Substitutions in a nanobody against a Clostridioides difficile PrpR domain protein

Target, a PrpR N-terminal domain-containing protein: MKEILVIAPTKGTYEKSIHIVKKNKYTNIDVVFGNLKEGIPLAEKSINHGTRIIISRGGTYNMLKATYNIPIVEIKVDAYDIIKSYKEVKKFQRTIWNNWI

Starting nanobody: QVQLVESGGGLVQAGGSLRLSCAASGRTLGILAMGWFRQAPGKEREFVAAISVSGGTTYYADSVKGRFTISRDNAKNTVYLQMNSLKPEDTAVYYCAAKYYSGSSSGFSTRDYWGQGTQVTVSS

Computed backbone of the complex, before any changes:
């Protein structure tokens, strides 16, 4: 499993997300398809295999954020927000080290 | 809440090796990174090595590069510091640290948790 998981709630968002991840050559992102009911089981499986950051949307985002104490990032509009979300994640990952190095 | 327990410290001759362990327990899912710091008598605590929980990215202080290796067992929430080619200058109390995610209401933030330390003594 990759460091970052995108849970896409619709087939259209899923297909767009796959395209965006491939086009931008994001090698550390997995994309899975899952509706609201599927979101928790998918997240749990991925976290158990090493994922620590989740990008999701809408009700799935809200439910994951309420359930897990890990970074959950929202896609507010459409799948192209993955690019903005990825940049925010990378910025945060760099700050993890600020008081250590 | 997270608790960190170090083990594996001791007395070793220069040129020898030790392996430190740090076991994390409690609400460990929020751990983003783990690392090692050390403090010699009369000195400030200094960074030694760190590893990210996701991605496995590692960092080392210049003074230990090539001699020390940090690794992590995700299944056990345990981090290791393999210390080879030990020098008297490596004598210190070694502390495990965890960077913990604390962004529960808005934004991203972190908090550090610390172990109680384990003594490493390198004799000439």
């Amino acid at each position: 499993m990759k460091e970052i998981l995108v849970i896409a709630p619709t087939k259209g968002t899923y297909e767009k997300s796959i395209h965006i991840v491939k086009k931008n050559k994001y090698t550390n992102i997995d994309v899975v398809f899952g509706n609201l009911k599927e979101g928790i089981p998918l997240a749990e499986k991925s976290i158990n295999h090493g994922t620590r950051i989740i990008i999701s949307r809408g009700g799935t985002y809200n439910m994951l954020k309420a359930t897990y104490n890990i970074p959950i990032v929202e896609i507010k509009v459409d799948a192209y927000d993955i690019i903005k979300s990825y940049k925010e994640v990378k910025k945060f990952q760099r700050t993890i080290w600020n008081n250590w190095i | 809440q997270v608790q960190l327990v170090e083990s594996g410290g001791g007395l070793v001759q220069a040129g020898g090796s030790l392996r430190l362990s740090c076991a994390a327990s409690g609400r460990t899912l929020g751990i983003l990174a783990m690392g090692w710091f050390r403090q010699a008598p009369g000195k400030e605590r200094e960074f030694v090595a760190a590893i990210s929980v996701s991605g496995g990215t590692t960092y080392y202080a210049d003074s230990v590069k090539g001699r020390f290796t940090i690794s992590r067992d995700n299944a056990k929430n345990t981090v290791y510091l393999q210390m080879n080619s030990l020098k008297p200058e490596d004598t210190a109390v070694y502390y495990c640290a965890a960077k913990y995610y604390s962004g529960s209401s808005s934004g991203f933030s972190t908090r550090d948790y610390w172990g109680q330390g384990t003594q490493v003594t390198v004799s000439s």

The site included a helical stretch of the target bearing F92, I96, W97 and W100, a loop from Y68 to P71, and the polar residues E3 and R52. All three binder CDRs and part of the framework met it. Numbering ran sequentially along each chain, without an antibody scheme. Nothing was made or assayed, so all structures and outcomes here are computed.

Mutant A50L/T110V was predicted to preserve affinity. In CDR2, L50 touched target W97 and W100 just as alanine had. In CDR3, V110 added target I96 to its contact with F92, while binder Y101 lost F92. The extra hydrophobic surface brought no net gain, and the starting nanobody remained the working design.

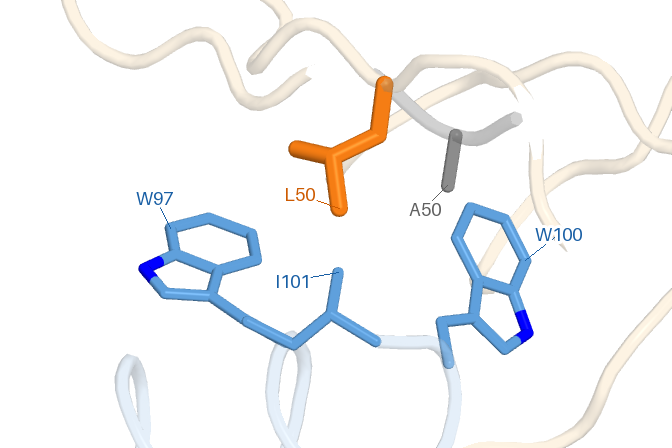
A50L beside target W97, W100 and I101, with the old side chain gray, the new one orange and target residues blue. Each close-up shows one of several predicted models, with close polar atoms joined by dashes; only those that persist from model to model count as bonds in the text.

V53A/G103R was flagged for higher predicted affinity. In CDR2, A53 kept valine's contact with target R52. In CDR3, where glycine had made no lasting contact, R103 lay against target K65 and hydrogen-bonded to its backbone. Binder I31 and L32 also engaged target R52. Arginine's reach offered a plausible explanation, though the pair could not separate the two effects. This became the working design.

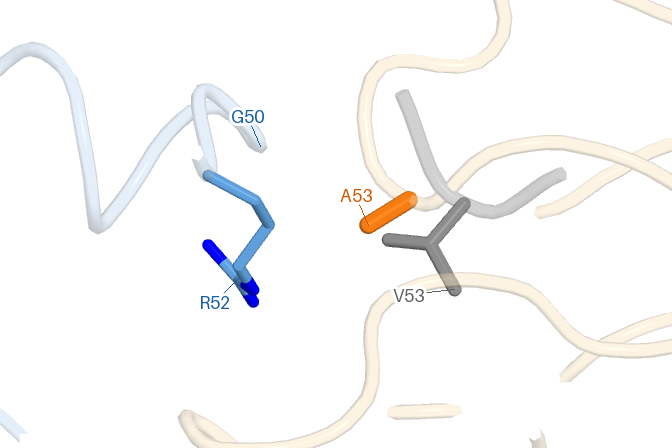
V53A beside target G50 and R52.

For G30K/A53L, predicted affinity fell sharply. G30 in CDR1 had only grazed target N69, and A53 had rested against target R52. The mutant could not be placed reliably on the target, leaving no new contacts to interpret. Either larger side chain might have crowded the interface. Both were discarded.

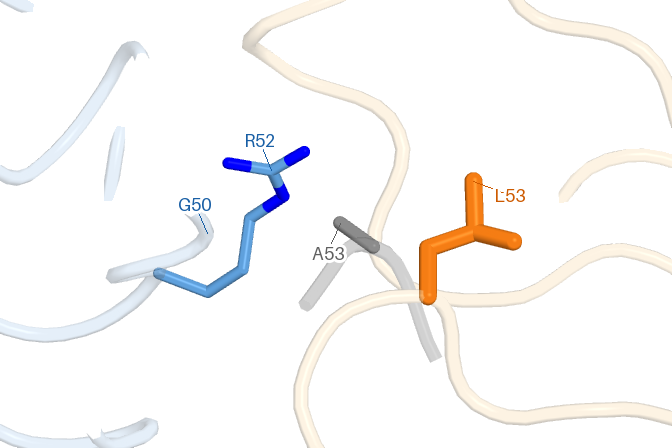
A53L beside target G50 and R52.

S54E/Y101H was judged a weaker binder than the working design in the prediction. S54 in CDR2 had hydrogen-bonded to target E3 and, backbone to backbone, to G50. Glutamate lost both bonds and put a negative charge beside E3, a likely repulsion. H101 kept target I70 and P71 but traded packing against N69 for a hydrogen bond. Neither substitution was kept.

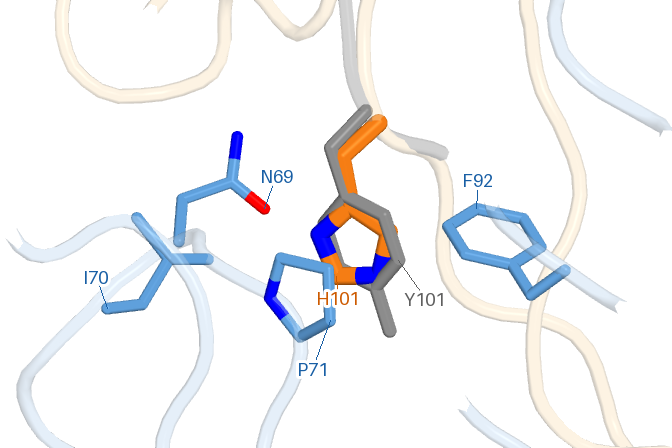
Y101H beside target N69, I70, P71 and F92.

The predicted affinity of L29I/F108H was maintained. In CDR1, I29 kept target I47 and the backbone hydrogen bond to R52 but lost Y68. In CDR3, H108 still met target P71 and F92 but no longer V73. These outer contacts seemed dispensable, and the working design stood.

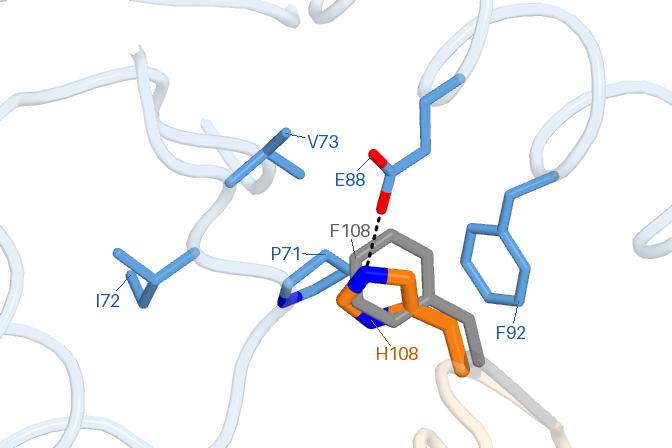
F108H beside target P71, V73 and F92.

G35P was predicted to lower affinity. Proline, at the end of CDR1, pressed against target W100, which glycine had hardly reached. However, binder A50 lost W100, and I31 and L32 lost target R52. Proline restricts the backbone and lacks an amide hydrogen, so it may have distorted the support for the loops. Glycine stayed.

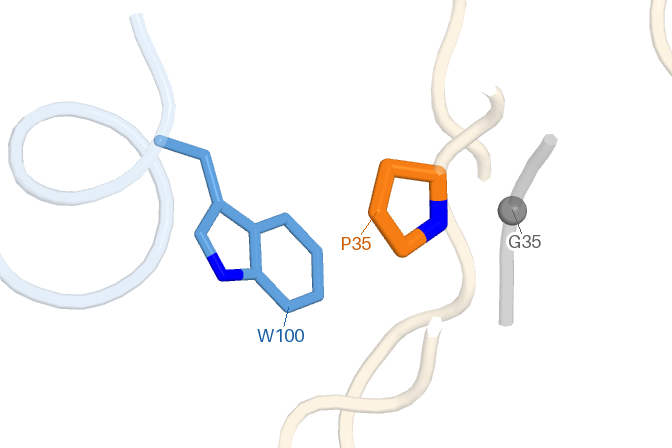
G35P beside target W100.

L32W/G56D was flagged as level in predicted affinity. Leucine in CDR1 had touched target R52, F92 and I96, whereas tryptophan met Q93, I96 and W97. D56 in CDR2, like glycine, made only glancing contact near target E3. The larger ring seemed to exchange partners without benefit, and the pair was set aside.

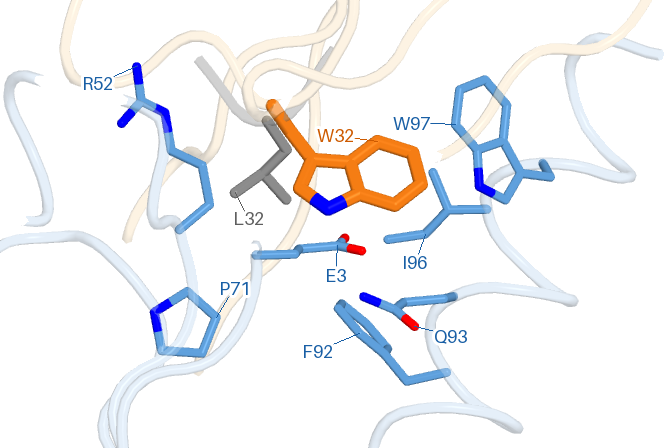
L32W among target R52, F92, Q93, I96 and W97.

For the reversion A53V, predicted affinity stayed level. Valine touched target G50 as well as R52, while binder L29 lost target I47. Since either small residue served here, the earlier gain probably came from G103R. The working design retained A53.

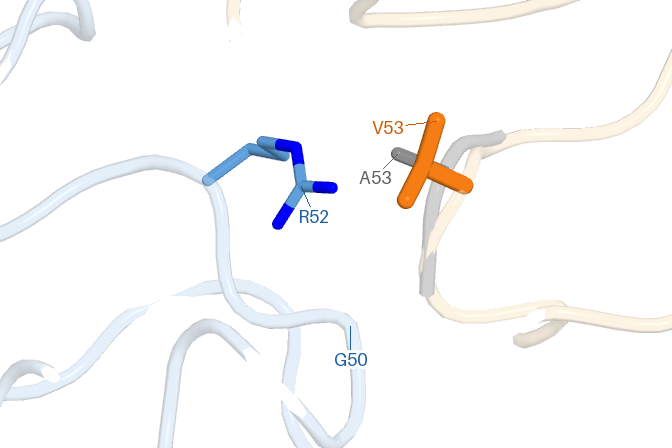
A53V beside target G50 and R52.

Predicted binding of Y59M/Y100L was judged worse. M59 in CDR2 retained tyrosine's partners, target W97 and I101, although a flexible chain might cover them less well than a ring. Binder Y100 in CDR3 had only brushed target N69, and leucine made no lasting contact. The cost could not be assigned to either substitution, and both were dropped.

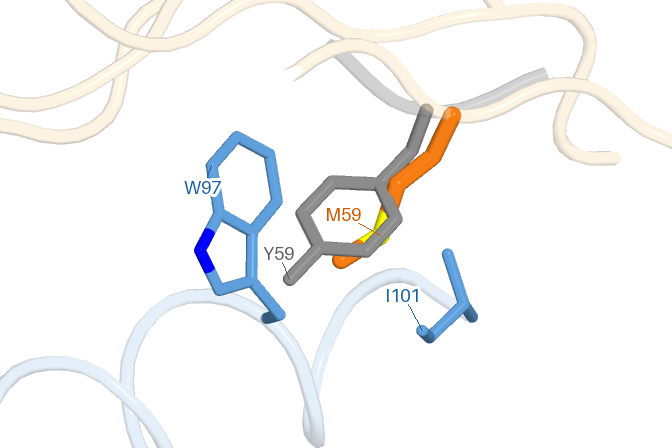
Y59M beside target W97 and I101.

The predicted affinity of Y101F increased. Phenylalanine kept target N69, I70 and P71, added F92 and formed a backbone hydrogen bond to N69. Binder R103 also bonded to the backbone of target I70. Removing the hydroxyl probably let the ring settle into this largely nonpolar patch without burying a polar group. The working design took on F101.

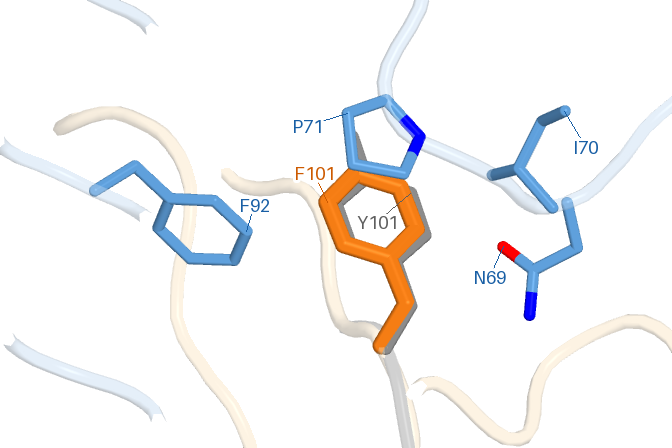
Y101F beside target N69, I70, P71 and F92.

S52R, in CDR2, was predicted to be affinity-lowering. Arginine touched target W97 as serine had, but formed no salt bridge with nearby E3. Binder A53 lost target R52, and framework F47 lost target W100. The long side chain may have displaced its neighbors, and serine was retained.

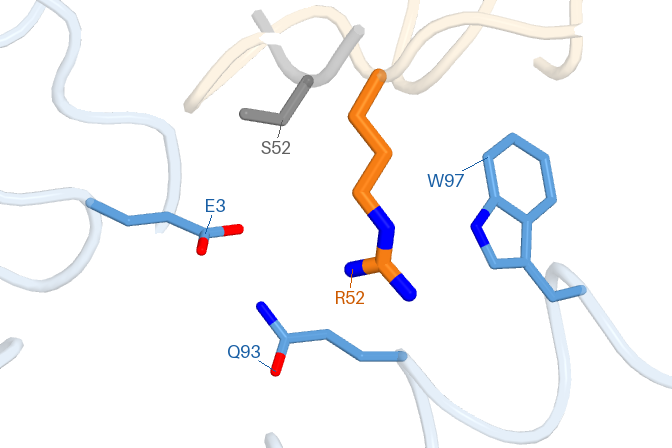
S52R beside target E3, Q93 and W97.

L29V/D112L was flagged for a large drop in predicted affinity. V29 exchanged target Y68 for I47 and a backbone hydrogen bond to R52. In CDR3, L112 still touched target W100 but could not replace aspartate's hydrogen bond to it, and binder K99 changed partners. Losing that bond was the likelier cause, although it was not tested alone. The mutant was rejected.

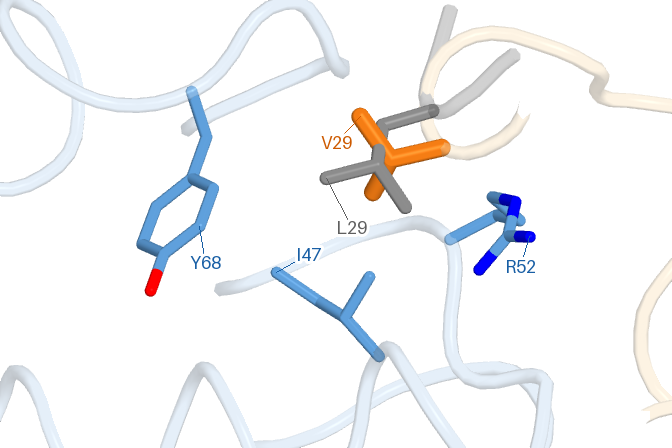
L29V beside target I47, R52 and Y68.

For Y100A, predicted affinity fell. Only the binder tyrosine's faint contact with target N69 and a contact between binder S54 and target G50 disappeared, which hardly explained the result. As leucine here had also appeared in a weaker mutant, the ring may have helped shape CDR3. Tyrosine stayed.

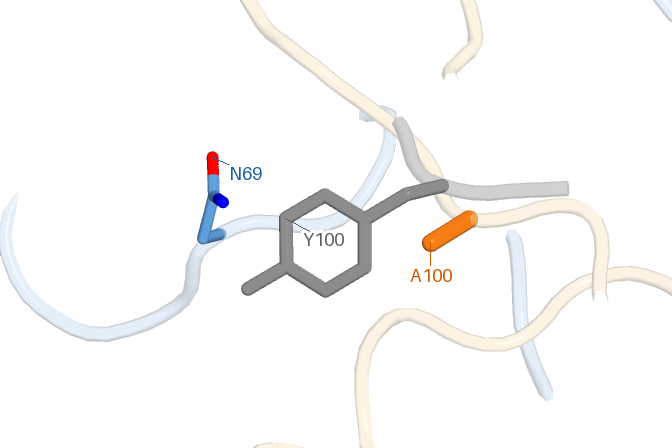
Y100A near target N69.

F101L/R103Q was judged far worse in predicted binding. L101 still met target I70, P71 and F92 but lost both the packing and the backbone bond at N69. Q103 gave up arginine's contact with target K65 and its bond to I70, and only skimmed N69. Both substitutions loosened the hold of CDR3 on this region, so either or both could have been responsible. Neither was adopted.

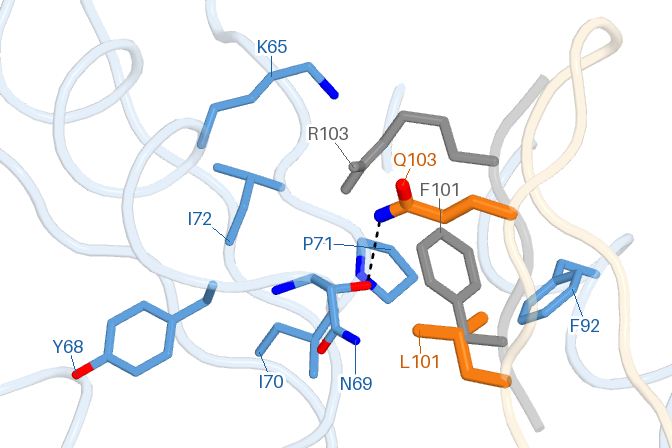
F101L and R103Q beside target K65, N69, I70, P71 and F92.

The predicted affinity of G56S/R111K increased. Glycine had made no lasting contact, whereas S56 hydrogen-bonded to target E3 and N28, and binder S54 gained target M1 while losing packing against G50. Neither arginine nor lysine at CDR3 position 111 engaged the target. The contacts pointed to the new hydroxyl, though it was not isolated. Both substitutions entered the working design.

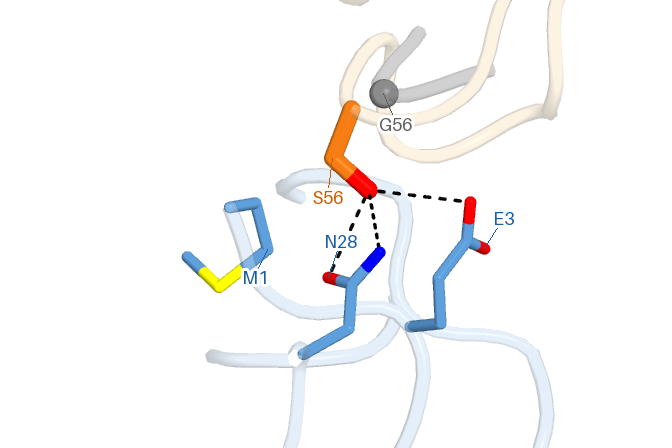
G56S beside target M1, E3 and N28.

L29S/F101Y was predicted to reduce affinity. S29 kept the backbone bond to target R52 but lost the nonpolar contact with I47. Y101 lost target F92, consistent with the earlier preference for phenylalanine, and binder L32 lost target P71. Both substitutions added polarity at hydrophobic contacts, and the working design was unchanged.

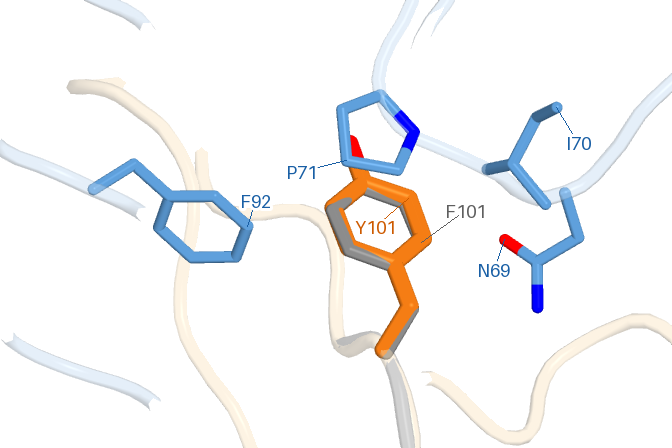
F101Y beside target N69, I70, P71 and F92.

The best design overall carried V53A, G56S, Y101F, G103R and R111K. It was predicted to bind far better than the start, with moderate confidence in the modelled interface.

Final sequence: QVQLVESGGGLVQAGGSLRLSCAASGRTLGILAMGWFRQAPGKEREFVAAISASGSTTYYADSVKGRFTISRDNAKNTVYLQMNSLKPEDTAVYYCAAKYFSRSSSGFSTKDYWGQGTQVTVSS

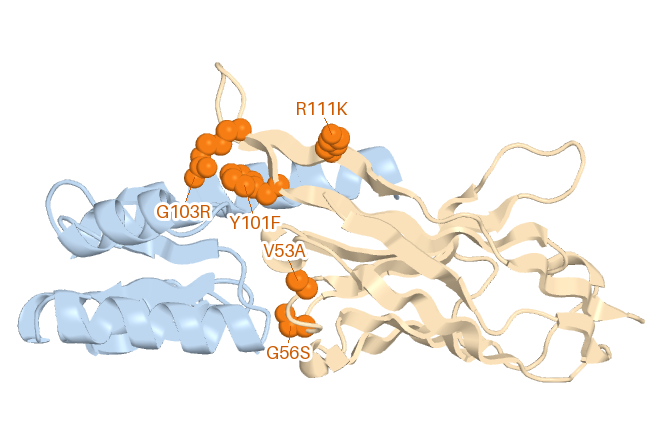
The final complex, with the target pale blue, the binder pale orange and side chains that differ from the start as orange spheres.

The predictions favored a broad hydrophobic interface with well-placed hydrogen bonds. Target W97, W100 and I101 were covered by binder A33, F37, F47, A50, Y59 and A97, with D112 bonding to W100. Around target P71 and F92 lay binder L32, F108 and F101, the last preferred as an aromatic ring without a hydroxyl. Binder L29 supplied nonpolar contact with target I47, and isoleucine appeared acceptable there.

Near target E3 and N28, the predictions favored small hydroxyl side chains at binder positions 52, 54, 56 and 57, with alanine or valine at 53. They also favored arginine at 103 and tyrosine at 100, although neither made a lasting target contact in the final model. They argued against proline at 35, arginine at 52 and alanine at 100. Paired substitutions also suggested avoiding a negative charge at 54, added bulk at 30 or 53, and loss of the hydrogen bond from D112.